Side-chain swaps in a minibinder against thiamine-phosphate synthase

The target was thiamine-phosphate synthase from Actinomycetes.

Target sequence: MTLSGPTPPADASRAADPIPAAGESAAGEPAVGGSVRADRLRRLADARLYLCTPRRAEFGLFLDAVIGPAGRGGVDLVQLREKSLEWADEVRGLREIQAVGAGRGTLVSANDRADLAAFTGVDILHVGQDDVPPAFARRLVGPDVLIGQSTHSPEQFLAALADPAVDYVCVGPVHATPTKQGRPPVGLGLPRLAARHAPPFAPGAKPWFVTGGVGPDTLDDILATGARRVVVVRALTAAEDPAASAAGLARRLRTA

Starting binder: MDLKKTKKEVRKLLKDYPDYIIKLLSPDHLGPDEVQGSMYKKGEKKVYHFIYNVKTKEIEWDN

This is the structural model for those sequences.
């Protein structure tokens, strides 16, 4: 049988039948995979400050500064957003984040590429609306990796909130940002909707993070929506004192 | 599973896409006959994810 060539999303001319996952879990299986996921979910539930960053000069020192010592408020999650798109550079970046974050509770997130997440053993795969669908991503990364999804409208947010493959949701961008030219901001209405449907820290509420133009000058407006978790980029990557900036943002999020 | 042999099989199936990089992984959570892969062109953002079954010789794409 001649297989179809690679098909961009939405071409379903042929799909292989599902094959049961190896080690299909039943009662009595080792809890290692279950305990890994449970620990990651526990850390996510308490997380508030999510950094997205490319690799940069003195990356380890920068990461050490913004994550801070164990038990000190700082960045809780770090996503690598590498411009080069080279496999080796992405692996190196993710492993450097893992190394600096080890023992500090830091969640490490790969962007878009399920193969990177599976290969490096990071905590999180984050996907956008045009990336691998969450259900397929779950098959690729397995049961222990957390999956986050970006959303830009009420319809997308509610779908992600209901999707059992999605562990957290991002809502935004709420303000225009220099790094995402061409995507109009969605305003503060989307975080307000998110707060109504999934009040932060309510029992059973899926965590959600506000994206887009988040920094010291915009945080008060964002908190007023009911948001308690945010994604930052330039507020830390362009900060004169990244350690102080991260600690300050973390404290404001935790005292709100 | 012999990933070197499997990669040759997948490359032959995808011979019409010679400019694409193919990466294969065999993680424990997939079935014993399944391999996950990615196909992408150097310098481009889009990555096509798939699962390849070494018994049926079929590729299931991420859609």
């Amino acid at each position: 049988m001649t297989l179809s060539g690679p098909t961009p999303p939405a071409d379903a001319s042929r799909a292989a039948d599902p094959i049961p996952a190896a080690g299909e879990s039943a009662a009595g299986e080792p809890a290692v995979g279950g305990s890994v996921r449970a620990d990651r979910l526990r850390r996510l539930a308490d997380a508030r400050l999510y950094l997205c960053t490319p690799r940069r000069a003195e990356f380890g020192l920068f990461l050490d500064a913004v994550i801070g010592p164990a038990g000190r408020g700082g960045v809780d999650l770090v996503q690598l957003r590498e411009k080069s798109l080279e496999w080796a550079d992405e692996v190196r970046g993710l492993r450097e984040i893992q190394a600096v974050g080890a023992g500090r509770g830091t969640l490490v997130s790969a962007n878009d590429r399920a193969d990177l997440a599976a290969f490096t053993g990071v905590d999180i795969l984050h996907v956008g609306q045009d990336d691998v669908p969450p259900a397929f991503a779950r098959r690729l990364v397995g049961p222990d990796v957390l999956i986050g999804q970006s959303t830009h409208s009420p319809e997308q947010f509610l779908a992600a909130l209901a999707d059992p493959a999605v562990d957290y949701v991002c809502v935004g961008p709420v303000h225009a940002t220099p790094t995402k030219q061409g995507r109009p901001p969605v305003g503060l209405g989307l975080p307000r909707l998110a707060a109504r449907h999934a009040p932060p820290f309510a029992p059973g509420a899926k965590p959600w993070f506000v994206t887009g133009g988040v920094g010291p000058d915009t945080l008060d407006d964002i908190l007023a929506t009911g948001a308690r978790r945010v994604v930052v980029v330039r507020a830390l990557t362009a900060a004169e004192d990244p350690a102080a900036s991260a600690a300050g943002l973390a404290r404001r999020l935790r005292t709100a | 599973m012999d990933l070197k042999k499997t990669k040759k099989e997948v490359r032959k199936l995808l011979k019409d896409y010679p400019d694409y990089i193919i990466k294969l992984l065999s993680p424990d959570h997939l079935g014993p006959d399944e391999v996950q892969g990615s196909m992408y062109k150097k310098g481009e953002k889009k990555v096509y994810h798939f699962i390849y079954n070494v018994k049926t010789k079929e590729i299931e794409w991420d859609n």

All structures and binding outcomes here were predicted by computation, not measured.

The first step, K46→I/H49→I, gave a much poorer predicted binder than the starting design, which remained the incumbent. Binder H49, on strand 3, had rested against target R113, A114, D115 and L140, while K46 only grazed target D130. The variant could not be placed reliably; perhaps branched, nonpolar isoleucine suited that partly charged patch badly.

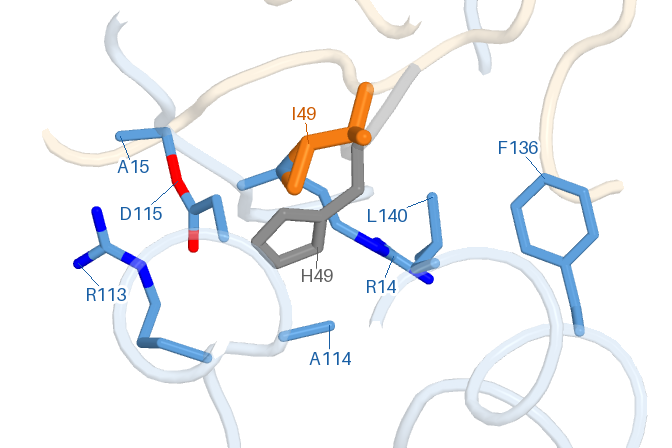
H49→I near target R113, A114, D115 and L140, with the old side chain gray, the new one orange and target residues blue. In every panel, a dashed line is a polar contact in that particular model; a bond that most other predictions lack is treated as absent in the text.

G31→Y/E34→R was expected to reduce affinity sharply. Binder G31 had no regular partner, but E34, on strand 2, had formed a salt bridge with target R139. No dependable pose emerged. The charge reversal could have repelled that arginine, though replacing a loop glycine might also have strained the binder.

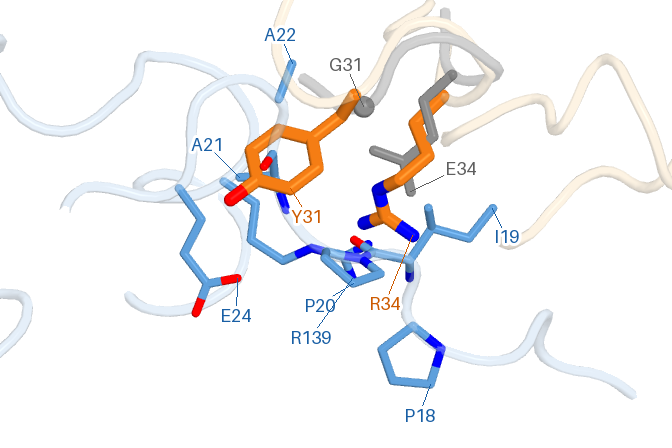
G31→Y/E34→R laid onto the earlier pose, near target I19, P20 and R139.

L30→M/E60→F brought a large predicted loss and an uncertain pose. Binder L30 had only brushed target R139, whereas E60, on strand 4, had paired with its charge and leaned on target F136. Phenylalanine could not have kept that salt bridge, a plausible cost.

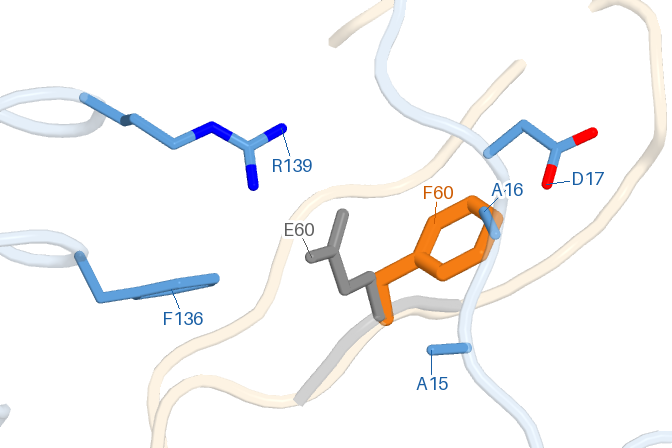
E60→F laid onto the earlier pose, beside target F136 and R139.

S38→K/I51→G made a far poorer predicted binder, with no trustworthy placement. Binder S38 had hydrogen-bonded to target D115, and I51 had lain against target F136, R139 and L140. Lysine may have been too long for the serine's place, while glycine removed a hydrophobic side chain and probably loosened strand 3.

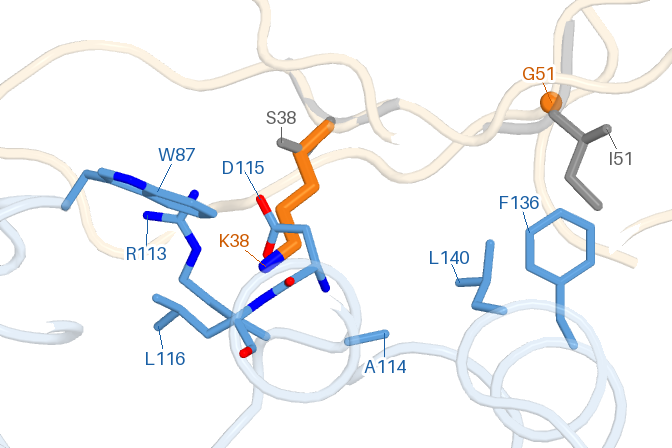
S38→K/I51→G on the earlier pose, with target D115, F136 and L140.

With K23→Y/H49→F came a predicted loss. Tyrosine kept the lysine's contact with target W87, and phenylalanine kept the histidine's neighbors while adding target V132. The binder shifted, however, and its Y40 left target R113, which may have outweighed the added packing.

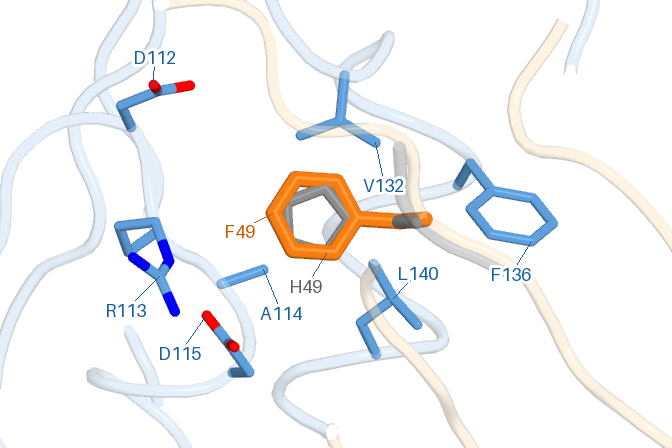
H49→F among target R113, A114, D115, V132 and L140.

F50→E/E60→Y was expected to reduce affinity greatly. Binder position 50 skimmed target F136 and L140 both before and after. Y60 touched target I19 and F136 but gave up the bridge to target R139, and binder W61 moved from target P6 to P9. The missing bridge or the new charge on strand 3 could have been responsible.

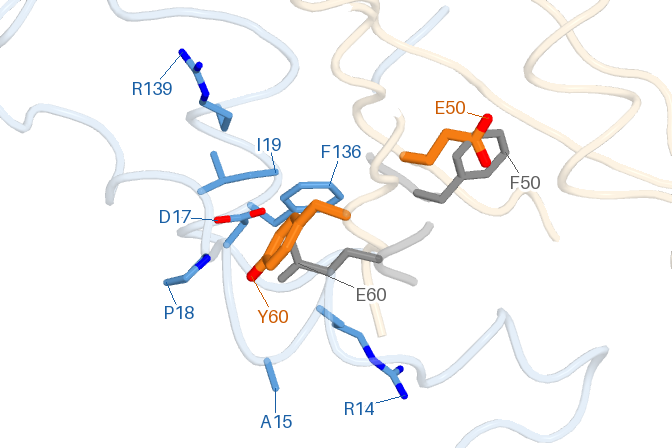
F50→E/E60→Y with target I19, F136 and R139.

A large predicted loss followed M39→A/H49→L. Alanine no longer reached target P6, and leucine traded target R113 for V132. As the pose moved, binder Y40 also lost target R113, suggesting that new contact with the valine was poor compensation for uncovering the arginine.

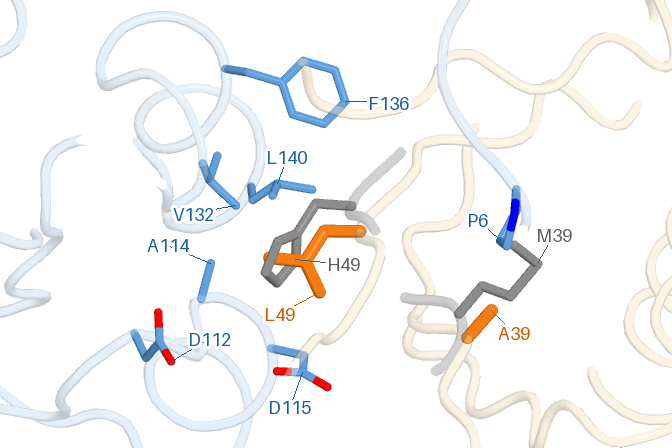
M39→A/H49→L near target P6, D115, V132 and L140.

K57→R/E60→L yielded a poorer predicted binder. Neither residue at binder position 57 engaged the target steadily. Leucine preserved the contact with target F136 but not the bridge to R139. Every replacement of binder E60 had removed its charge and accompanied a loss, which pointed to the carboxylate, although none was made alone.

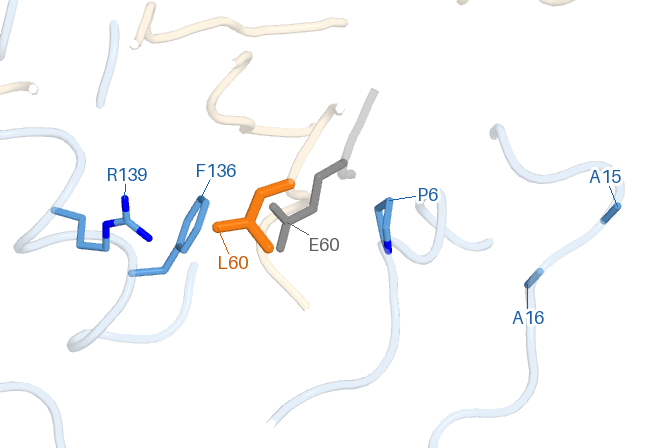
E60→L beside target F136 and R139.

For L30→M/Q36→E, the predicted loss was large and the pose unreliable. Binder L30 was peripheral, but Q36, on strand 2, had sat against target L140 and hydrogen-bonded to its backbone. Glutamate lacks the amide's donor group and may also have been repelled by nearby target D115.

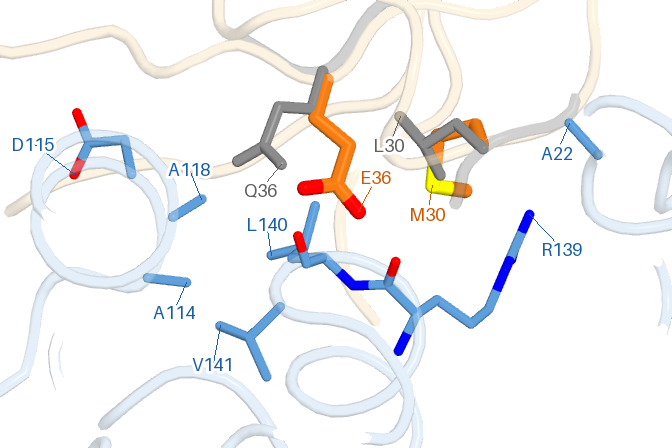
L30→M/Q36→E overlaid on the earlier pose, near target D115, R139 and L140.

I51→R/E58→K produced a much poorer predicted binder that found no convincing pose. Binder I51 had covered target F136, R139 and L140, and E58 had bridged to target R14. Each swap thus put a positive charge where an arginine had been a partner, making repulsion a reasonable guess.

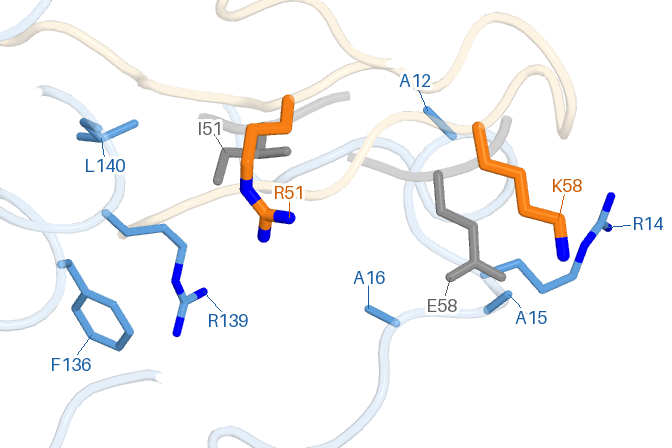
I51→R/E58→K with target R14, F136, R139 and L140.

E34→D/Y48→E was expected to reduce affinity severely, and the complex could not be modeled with confidence. Aspartate kept the charge of binder E34 but may have been too short to reach target R139. Binder Y48 had scarcely met target P9, so any cost there might have come through the binder's own fold.

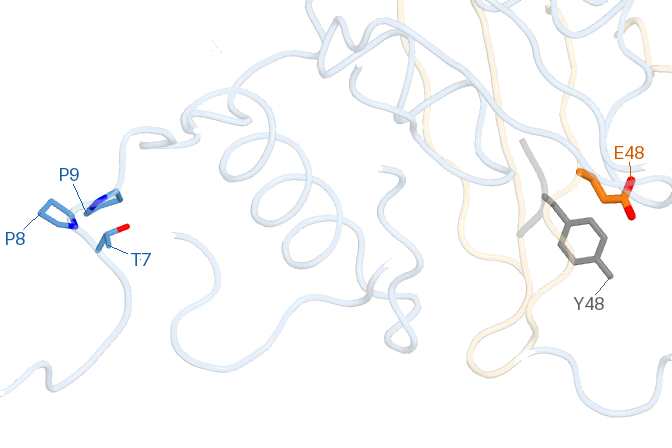
Y48→E near target T7, P8 and P9.

The step K23→R/D62→E ended in a predicted loss. Arginine stayed on target W87. Binder D62 had touched only target F136, whereas glutamate added V132 and P133, with a hydrogen bond to the V132 backbone. Costs elsewhere may have prevailed: binder Q36 lost its bond to target L140, binder H49 left target D115, and binder K45 approached the like charge of target R81.

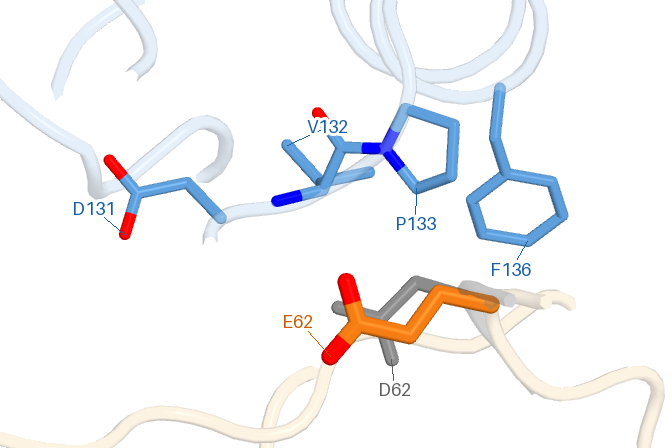
D62→E with target V132, P133 and F136, the old binder laid onto the new pose.

K23→R/Q36→L was expected to enhance affinity, and the variant became the incumbent. Arginine again lay on target W87, though close to the like charge of target R113. Leucine gave up the glutamine's backbone hydrogen bond but fitted against both target D115 and L140. In the adjusted pose, binder H49 gained hydrogen bonds to target A114 and D115, while binder H29 lost one to the backbone of target R139. Since K23→R had also appeared in a loss, leucine seemed the likelier contributor, but neither swap was isolated.

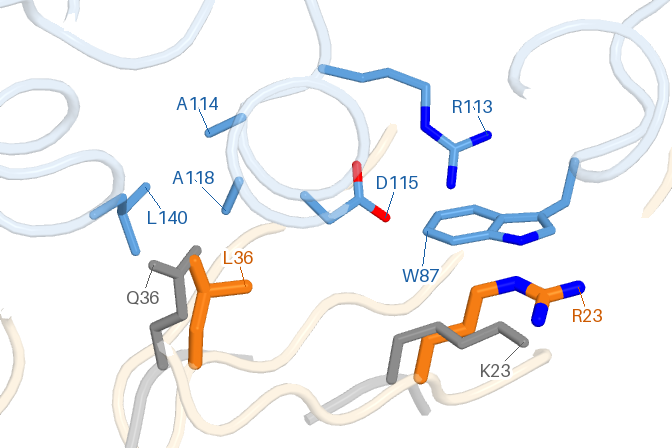
K23→R/Q36→L among target W87, R113, D115 and L140.

Made on that incumbent, L36→K/K46→E gave a large predicted loss, with no credible pose. Binder L36 had nestled against target D115 and L140, and K46 had hydrogen-bonded to the backbone of target D130. Glutamate may have been repelled by that aspartate. Both charges had now fared badly at binder position 36, consistent with a site too sheltered for either.

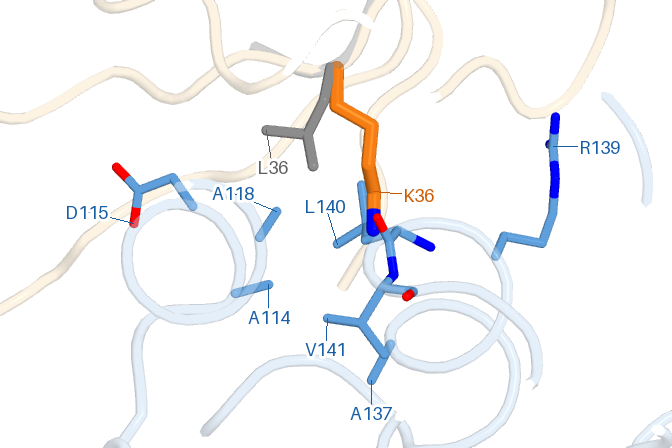
L36→K placed on the earlier pose, near target D115, A118 and L140.

K45→R/D62→P gave a better predicted binder, and both swaps were carried forward. The loop arginine retained the lysine's contact with target L85 and added salt bridges to target E90 and D112, as its broad guanidinium group is well shaped to do. Proline kept target F136 and added P133, setting a nonpolar ring against other rings. The pose also shifted, and either swap could have supplied the gain.

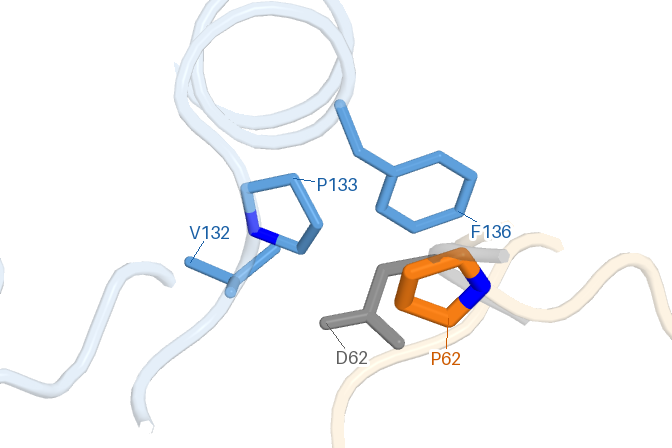
D62→P beside target V132, P133 and F136, with the old binder on the new pose.

V47→A/H49→F left predicted affinity essentially unchanged, so the incumbent stayed. Alanine still touched target R113. Phenylalanine kept the histidine's packing and exchanged its hydrogen bond to the backbone of target A114 for contact with target V132, possibly an even trade.

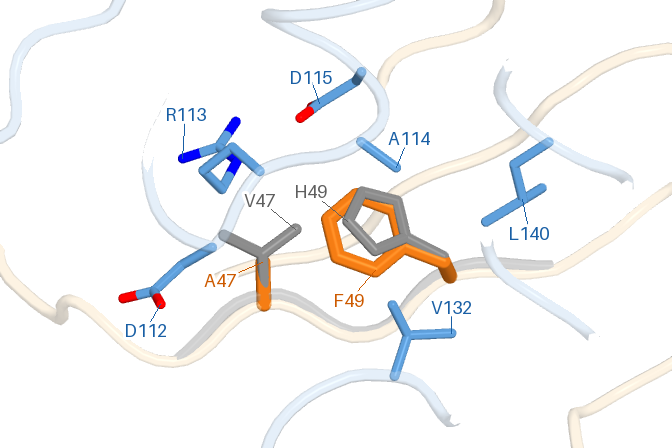
V47→A/H49→F near target R113, A114 and V132, with the old binder on the new pose.

K15→P/V47→A made little predicted difference and was not kept. Binder loop position 15 had no lasting target contact in either form, and alanine again held the valine's contact with target R113 despite a shift in pose. The valine's extra bulk appeared dispensable.

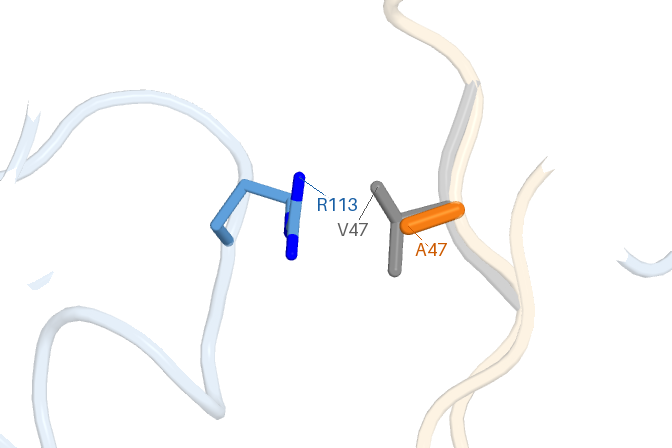
V47→A beside target R113, the old binder overlaid on the new pose.

The best design therefore carried K23→R/Q36→L/K45→R/D62→P. It was a far better predicted binder than the start, with a confidently modeled interface.

Final binder: MDLKKTKKEVRKLLKDYPDYIIRLLSPDHLGPDEVLGSMYKKGERKVYHFIYNVKTKEIEWPN

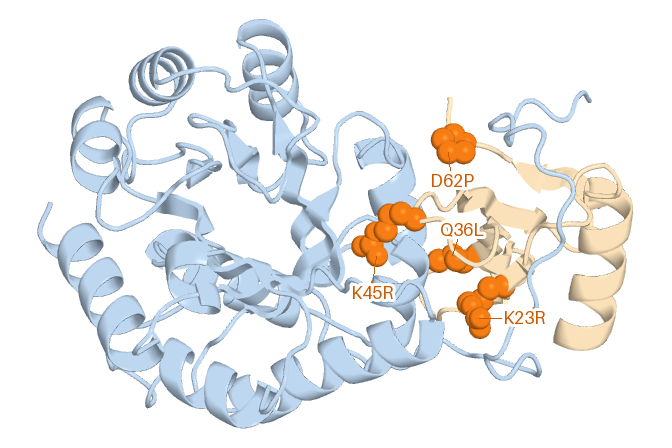
The whole final complex, with the target pale blue, the binder pale orange and side chains changed from the start as orange spheres.

Allowing that the swaps always came in pairs, the predictions favored a hydrophobic center with matched charges around it. Binder L36 and I51 covered target L140, and I51 and P62 met target F136, all with nonpolar side chains. Glutamates at binder positions 34 and 60 held target R139, and arginine at 45 reached target E90 and D112. Around target R113, A114 and D115, the preferred arrangement was a small hydrogen-bonding residue at binder position 38 and a flat ring at 49, either histidine or, in the later background, phenylalanine, with binder Y40 still against target R113. Binder R23 on target W87, binder L25 on target F119 and binder H29 along the target backbone at L140 and G142 extended the interface, though the last two were never varied. Binder position 47 tolerated alanine.

The predictions argued against removing, shortening or reversing the acids facing target R139, placing charge at binder positions 36, 38 or 51, stripping the side chain from 51, and using an aliphatic residue at 49. Nor did they favor extra local contacts that came with the binder slipping away from target R113 or D115.